# Editing a minibinder against a DUF3168 domain-containing protein

The starting design is a 66-residue minibinder that lays two helices, and the loop between them, across the strands of a DUF3168 domain-containing protein. All structures and outcomes described here come from computational prediction rather than measurement, and real binding may differ.

Target sequence: MDPQQELFTELLLNLRNKGYDVYDTFLPPEDTPYPFIYLADSQQTDDPNKSAVFGSVYQTIHVWHNNPKQRGALSGILLDIKRVCYGLEHTENFAWDVRNMNQRILPDNTTKIPLLHGLLELEFKFS

Starting binder sequence: SAAEARKRRILSWFEEMAGVIRDSGILTREQKRELIERVAAKVRAQLREEGFDTEELERLLREYLQ

Predicted structure:
């Protein structure tokens, strides 16, 4: 049983079930349609306990949107992602709780079209 | 050229991801280093697969790991 894999699978499935394009490749294809969600590599820290196995998985979730005038649409996507994250209380082998969350919205100057880049940095504690 | 544009896109992806990790408000310094190195490893593999040298990636990596 692998907390990182269970969390990743549940996030991917729940976000796709909401109708979002969700990618996990390190470099989305250049012609990927907007908006899309990208699940970055996560990092697990274990906090060994004599009576239980627990720890945290740190997951960053990215969203790109192709029109700065549609900032409200990006905010709606970020809210949906947060609802999935906070609502994810159990996977097959673990219980989950969001211990920490940080949201940033950045301009993306790396493309020829104006983009908004939203991101959520989350610490998911497992037990 | 198309090749130069492609190489630049791959390197820009590294810079964007490494920058996001570097500026994280929730990761420890050691977690940041590990994740930046993982991004670099994937970018390195992609550059090599597409026939590009990795010299600029290694320079950038050093800057982000300071």
């Amino acid at each position: 049983m692998d907390p990182q894999q269970e969390l990743f699978t549940e996030l991917l499935l729940n976000l796709r079930n909401k109708g979002y394009d969700v990618y996990d490749t390190f470099l989305p294809p250049e012609d990927t349609p907007y908006p899309f969600i990208y699940l970055a590599d996560s990092q697990q820290t274990d906090d060994p306990n004599k009576s239980a196995v627990f720890g945290s998985v740190y997951q960053t979730i990215h969203v790109w949107h192709n029109n700065p005038k549609q900032r409200g649409a990006l905010s709606g996507i970020l809210l949906d992602i947060k609802r999935v994250c906070y609502g994810l209380e159990h996977t097959e082998n673990f219980a989950w709780d969001v211990r920490n969350m940080n949201q940033r919205i950045l301009p993306d100057n790396t493309t020829k079209i104006p983009l908004l880049h939203g991101l959520l940095e989350l610490e998911f504690k497992f037990s | 050229s198309a090749a130069e544009a492609r190489k630049r896109r791959i390197l820009s992806w590294f810079e964007e991801m490494a920058g996001v990790i570097r500026d994280s408000g929730i990761l420890t310094r050691e977690q940041k280093r590990e994740l930046i190195e993982r991004v670099a490893a994937k970018v390195r593999a992609q550059l090599r697969e597409e026939g590009f040298d990795t010299e600029e990636l290694e320079r950038l990596l050093r800057e982000y790991l300071q």

At one end of the interface, the binder holds a target loop running from F26 to E30. Binder R9 and W13, on helix 1, hydrogen bond to this loop's backbone, while K42, V43 and Q46, on helix 2, gather around the target's F26 ring. In the middle, binder W13, M17 and V20 cover a strand surface formed by target Y38, H62, W64 and L119. At the other end, the binder's connecting loop rests on target Y58 and E121, and the beginning of helix 2 surrounds target Q43.

Each mutant is made from, and compared with, the working design, meaning the best design found up to that point.

## R9E

Once R9E is made in helix 1, the predicted interaction with the target is severely undermined. The arginine lies against target L27 and E30 and hydrogen bonds to the backbone of target P28. Glutamate keeps none of this and puts a negative charge beside E30, so lost contacts and repulsion probably both contribute. Farther away, binder G25 also loses its backbone hydrogen bond to target E121. The edit is dropped.

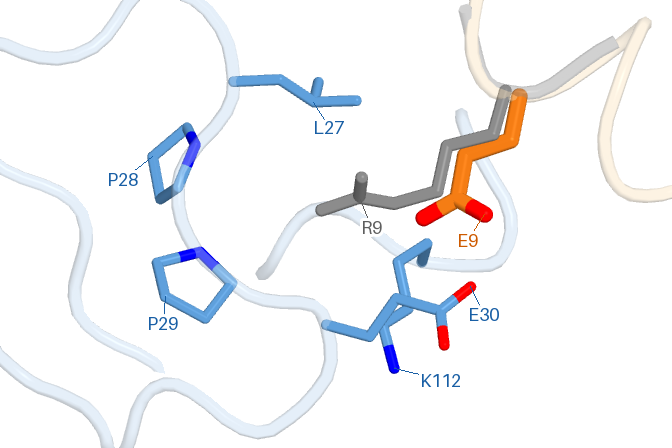
R9E is shown with the old side chain in gray, the new one in orange, and target L27, P28, P29, E30 and K112 in blue. Each close-up shows one of several predicted models, with close polar atoms joined by dashes; only those that persist from model to model count as bonds in the text.

## L35I

The computed result for L35I, in helix 2, is weaker binding. Both leucine and isoleucine rest against target Q43, so the contacts do not explain the difference. Isoleucine branches closer to the backbone and may fit this helical position less comfortably. The working design keeps its leucine.

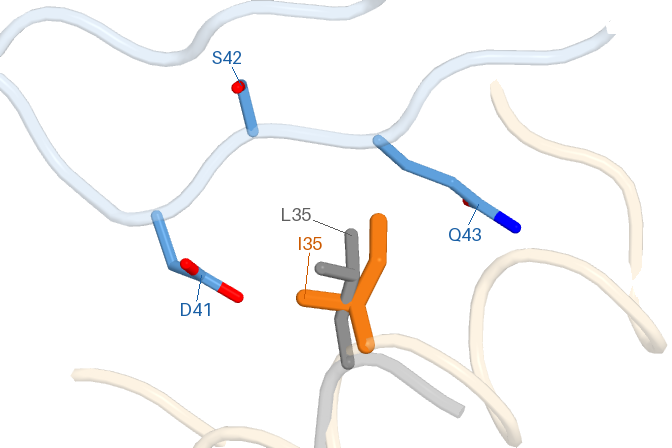
L35I is shown beside target D41, S42 and Q43.

## E16D

The E16D mutant has a predicted affinity similar to that of the working design. From helix 1, the glutamate touches and hydrogen bonds to target H117 while sitting near the like charge of target D108. The shorter aspartate loses H117 and remains near D108. The H117 contact therefore seems to add little overall, and the edit is not carried forward.

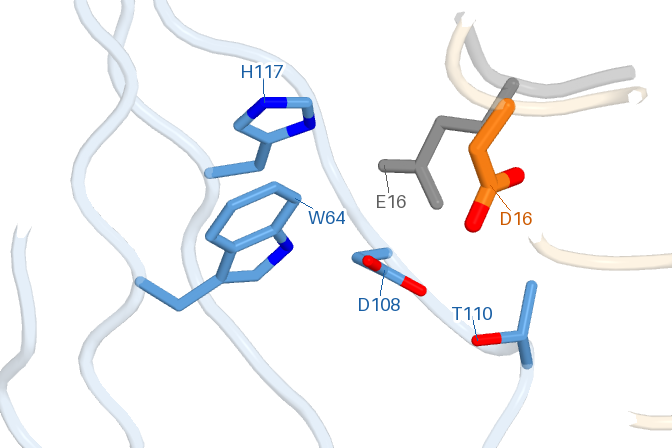
E16D is shown with target W64, D108, T110 and H117.

## V20R

With V20R in helix 1, the modelled interaction is greatly weakened. The valine nestles against target H62 and L119, and its backbone hydrogen bonds to target R104. The mutant cannot be placed reliably on the target, so its contacts are unknown. A plausible reading is that a long, positive side chain suits neither the snug space nor the nearby charge of R104. Valine stays.

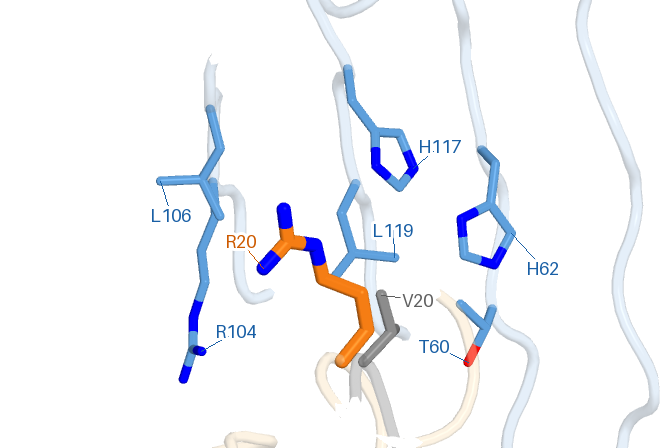
V20R is shown among target residues including H62, R104 and L119.

## E34N

For E34N, in helix 2, computed binding is about the same. The glutamate hydrogen bonds to target Q43, whereas the shorter asparagine only grazes it. Hydrogen bonds between polar side chains compete with bonds to water, which may be why losing this one costs so little. The working design retains E34.

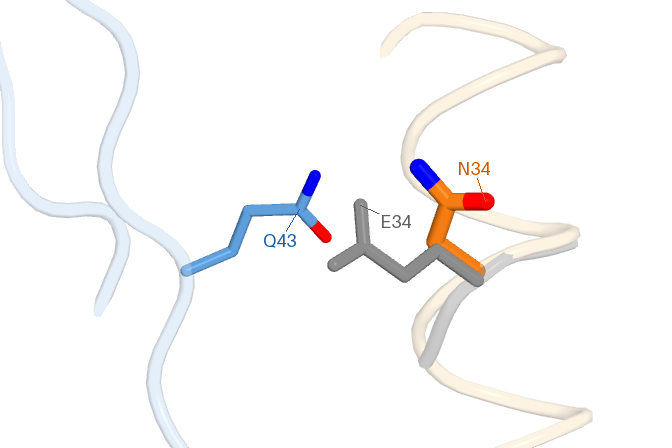
E34N is shown next to target Q43.

## Q31Y

The Q31Y mutant has lower predicted affinity than the working design. The glutamine, early in helix 2, hydrogen bonds to target Q43 and lies against both Q43 and Y58. Tyrosine still touches both and reaches target T45, but gives up the hydrogen bond, while binder R38 gains one to Q43. The added contacts do not translate into an improvement, perhaps because a rigid ring fits here less well than a slim amide. The edit is set aside.

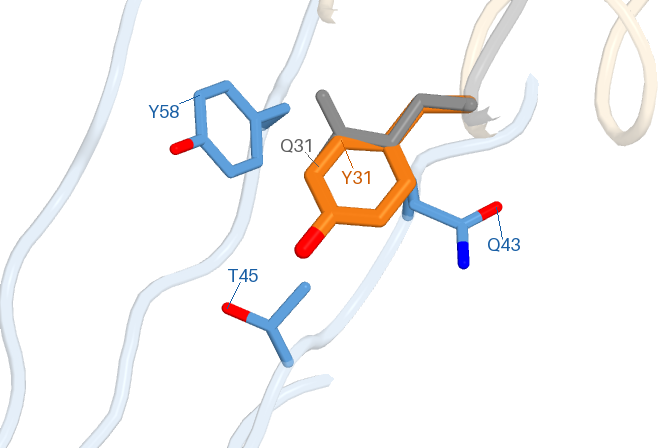
Q31Y is shown with target Q43, T45 and Y58.

## S24N

Once S24N is made in the connecting loop, the predicted interaction is strengthened. Serine hydrogen bonds to target E121, whereas asparagine rests against that residue without the bond. Binder Q31 also loses touch with target Y58. These changes do not readily explain the gain, though the somewhat larger neutral side chain may fit the surface better. S24N joins the working design.

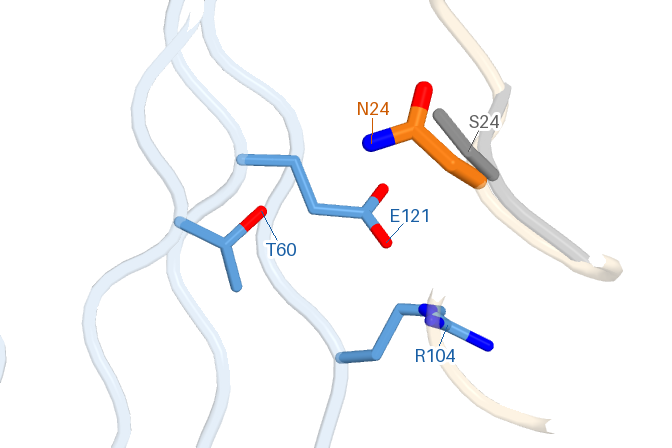
S24N is shown near target T60, R104 and E121.

## N24K

Computed binding for N24K, at the same loop position, is much weaker. The asparagine sits against target E121, and one might expect lysine to form a salt bridge there, but no dependable bound arrangement emerges. Target R104 is also nearby, so the lysine's charge, its length or both may be unwelcome. Asparagine is kept.

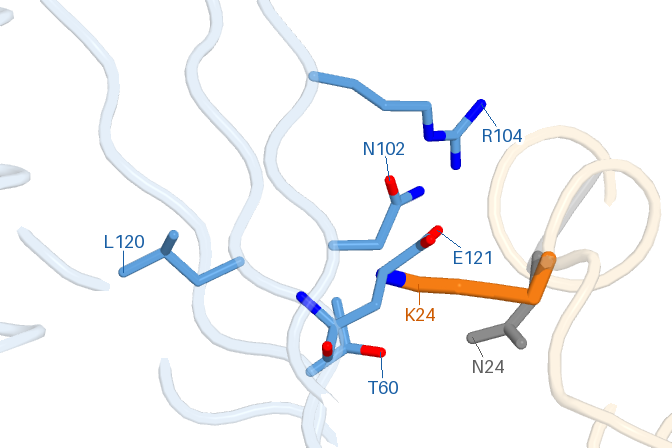
N24K is laid onto the earlier design's pose, with target residues including T60, N102, R104 and E121.

## R9N

The R9N mutant falls far below the working design in predicted affinity. In the working design, this helix 1 arginine makes a salt bridge with target E30, besides lying along L27 and E30 and bonding to the P28 backbone. With asparagine, the binder's placement becomes uncertain. Since asparagine is neutral, this suggests that losing arginine is costly even without the repulsion that glutamate brings. Arginine remains.

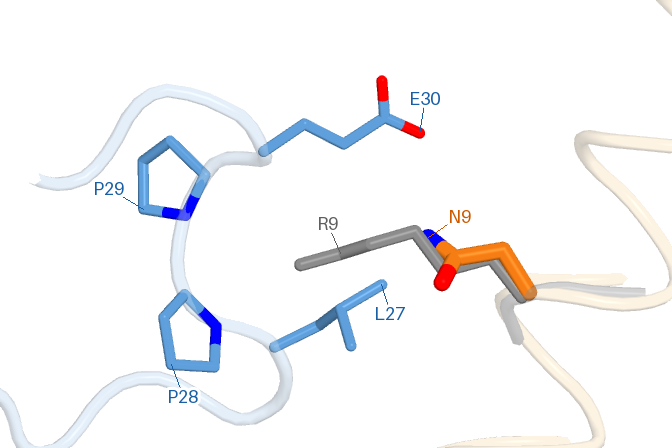
R9N is overlaid on the earlier design's pose beside target L27, P28, P29 and E30.

## K42M

With K42M in helix 2, the expected interaction is badly undermined. The lysine does double duty, leaning on target F26 and forming a salt bridge with target D41. Methionine could in principle offer a similar nonpolar surface, but it has no charge, and the mutant yields no trustworthy picture of the complex. The charged tip may therefore matter in this design. The edit is discarded.

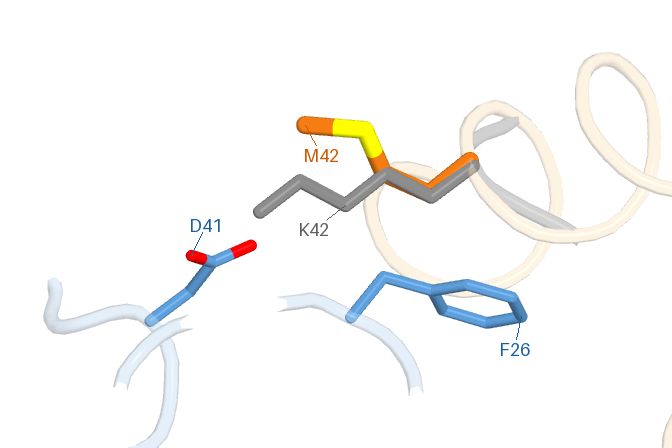
K42M is laid onto the earlier design's pose with target F26 and D41.

## Q31K

The computation for Q31K, in helix 2, gives far weaker binding. At this stage the glutamine's only contact is with target Q43, and the lysine mutant cannot be positioned with any certainty. So modest a contact does not explain so large a loss. Taken with Q31Y, the result hints that the site is particular about shape, and possibly about charge. Glutamine stays.

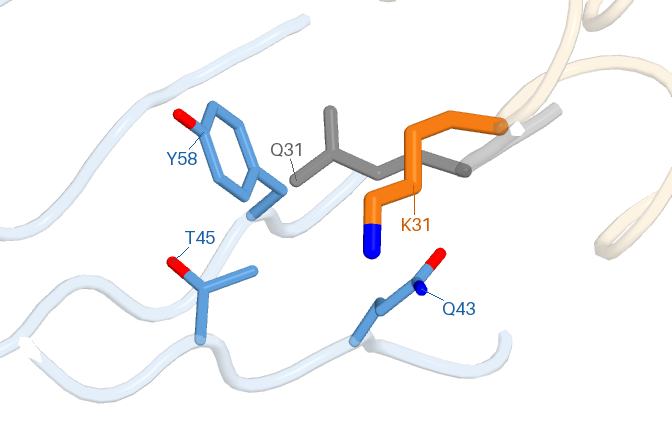
Q31K is shown alongside target Q43, T45 and Y58.

## R9L

The R9L mutant has lower expected affinity than the working design. Where arginine reaches from helix 1 to target L27, P28 and E30, leucine makes no lasting contact. The penalty is smaller than with glutamate or asparagine, possibly because leucine avoids the charge of the first and favors a helix more than the second. None of these replacements offers arginine's combination of reach, hydrogen bond donors and positive charge. R9 is retained.

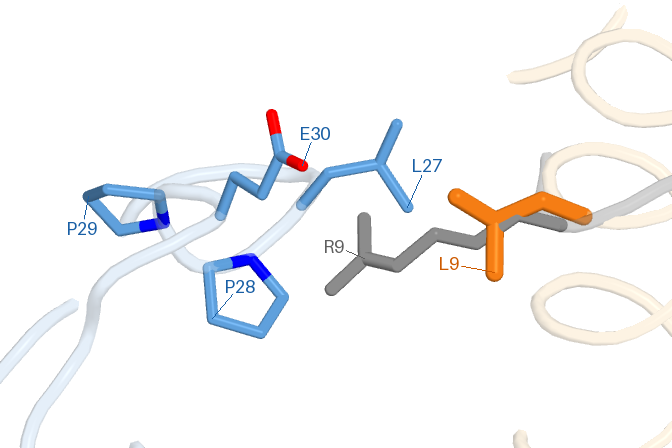
R9L is shown against target L27, P28, P29 and E30.

## K42L

Once K42L is made in helix 2, the modelled interaction is sharply weakened. Leucine might cover target F26 as lysine does, but it cannot pair with target D41, and the mutant's position on the target is unresolved. Methionine and leucine thus fare alike, suggesting that a nonpolar side chain alone is not enough here. The working design keeps K42.

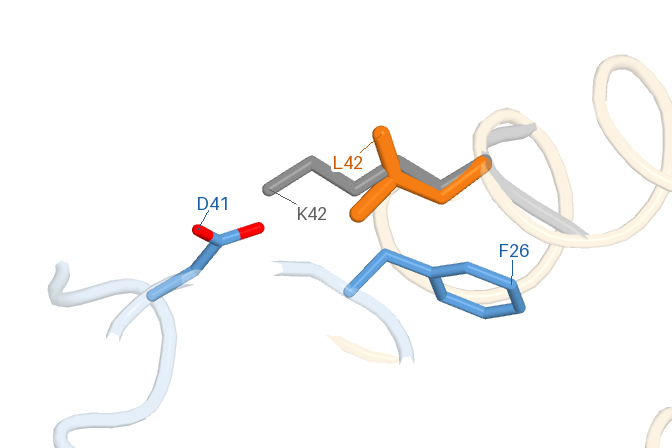
K42L is overlaid on the earlier design's pose near target F26 and D41.

## L35S

For L35S, in helix 2, computed binding is tighter. Leucine rests against target Q43, which the small serine hardly reaches. Meanwhile binder R38 trades its hydrogen bond to the backbone of target S42 for a salt bridge with target D41, and binder E16 is no longer close to the like charge of target D108.

This stretch of the target is polar, so removing a hydrophobic side chain may let neighboring charges pair more favorably. That reading also fits L35I, which keeps the hydrophobic bulk and brings no benefit. The working design now carries S24N and L35S.

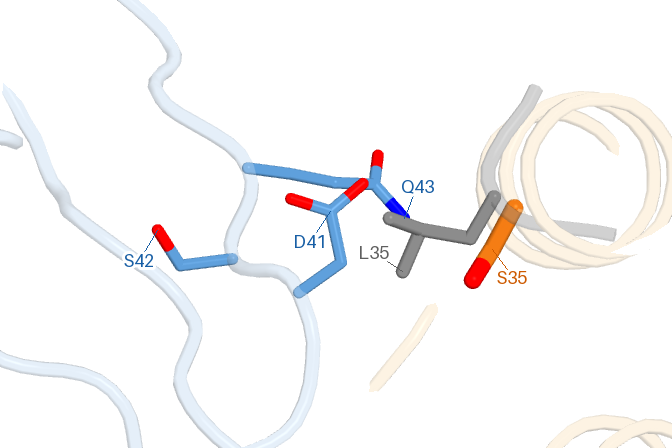
L35S is shown with target D41, S42 and Q43.

## M17Y

The M17Y mutant is predicted to have lower affinity than the working design. The methionine, on helix 1, lies over target H62 and W64. Tyrosine keeps H62, leaves W64, and reaches target Y38 and F26, hydrogen bonding to the F26 backbone.

Its neighbors change too. Binder W13 loses its own bond to that backbone, and binder R9 loses its hold on target L27 and P28. New contacts from binder E16 to target W64 and from binder Q46 to target L27 apparently do not compensate. The ring probably unsettles the grip of helix 1 on the target loop, and the edit is dropped.

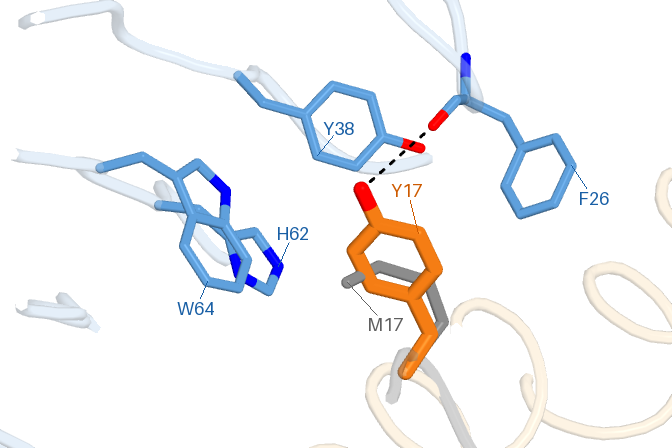
M17Y is shown among target F26, Y38, H62 and W64.

## V43A

With V43A in helix 2, the predicted interaction grows stronger. Alanine touches target F26 as valine does, and binder I10 now reaches that ring too, suggesting that the smaller side chain lets F26 settle between the helices. Binder S35 gains a hydrogen bond to target D41 as binder K42 loses its salt bridge there, so that bridge is apparently dispensable in this setting. Binder E16 also stops pressing against target H117, and binder I26 leaves target M101. V43A is carried forward with S24N and L35S.

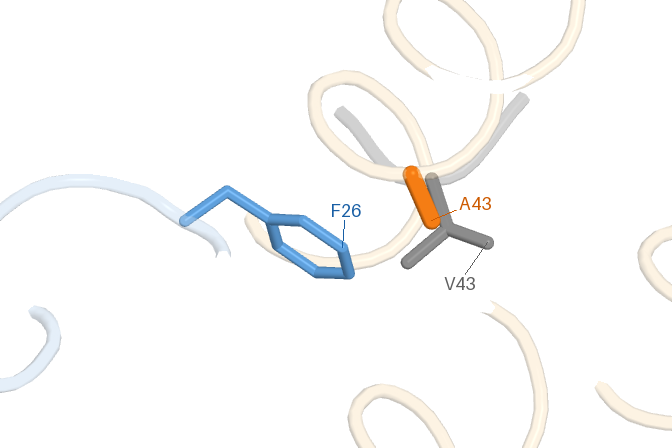
V43A is shown beside target F26.

## Q31H

The computed effect of Q31H, in helix 2, is weaker binding. In the working design, the glutamine touches target Q43 and is linked to it by a backbone hydrogen bond. Histidine loses that bond, contacts target Q43 and Y58, and hydrogen bonds to target T45.

Elsewhere, binder E16 settles back against target H117, binder N24 bonds to target T60, and binder L27 meets target Q43, but binder S35 loses its bond to target D41. As with tyrosine, a ring here adds contacts yet may disturb the seating of helix 2. The edit is not kept.

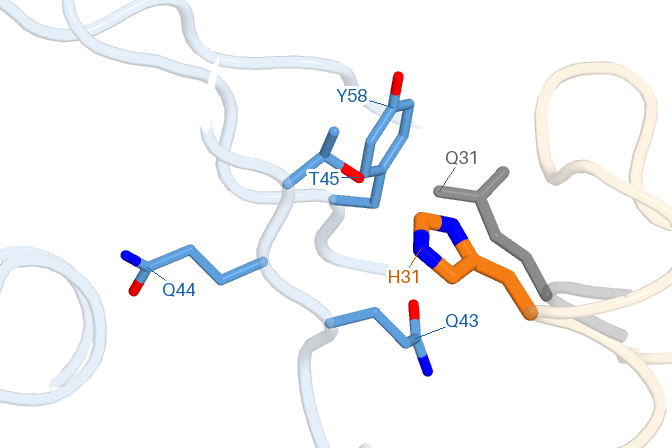
Q31H is shown with target Q43, Q44, T45 and Y58.

## The final design

The best design overall combines S24N, L35S and V43A. It is predicted to bind far better than the starting design, and its interface is modelled with confidence.

Final binder sequence: SAAEARKRRILSWFEEMAGVIRDNGILTREQKRESIERVAAKARAQLREEGFDTEELERLLREYLQ

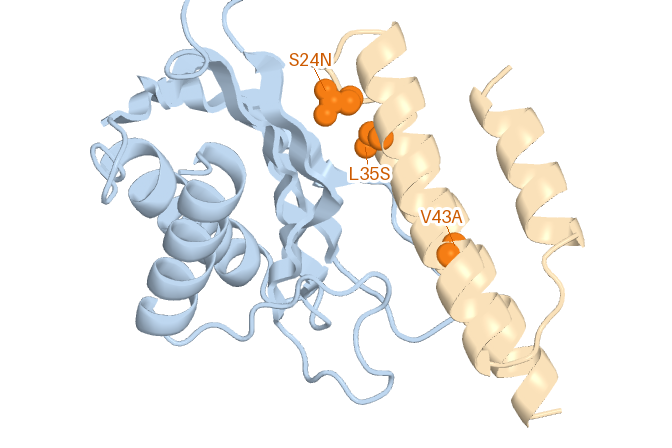
The whole final complex is shown with the target in pale blue, the binder in pale orange, and the side chains changed by S24N, L35S and V43A as orange spheres.

## What this target wants from a binder

The predictions favor a close hold on the target loop from F26 to E30. Binder position 9 does best with arginine, which reaches both the loop's backbone and its acidic E30. Binder I10, W13, V39, K42 and A43 surround target F26, with alanine preferred to valine at 43 and lysine strongly preferred to the nonpolar replacements tried at 42. Binder W13 also spans the loop and strands, and binder I26 and L27 cover target Y58, but these are never edited, so their importance is inferred from contacts alone.

Over the strand surface around target H62, the predictions favor nonpolar side chains of moderate size, a flexible methionine at binder position 17 and a compact valine at 20. Beside target E121, they favor neutral asparagine at binder position 24. Along the polar stretch from target D41 to Q43, they favor glutamine at binder position 31 and a small serine at 35, with S35 and R38 both engaging D41 in the final design. Binder positions 16 and 34 tolerate the shorter polar side chains tried.

The edits to avoid, by these predictions, are replacing binder R9, making position 42 nonpolar, putting long positive side chains at 20, 24 or 31, using isoleucine at 35, and adding rings at 17 or 31, even when those rings make new contacts.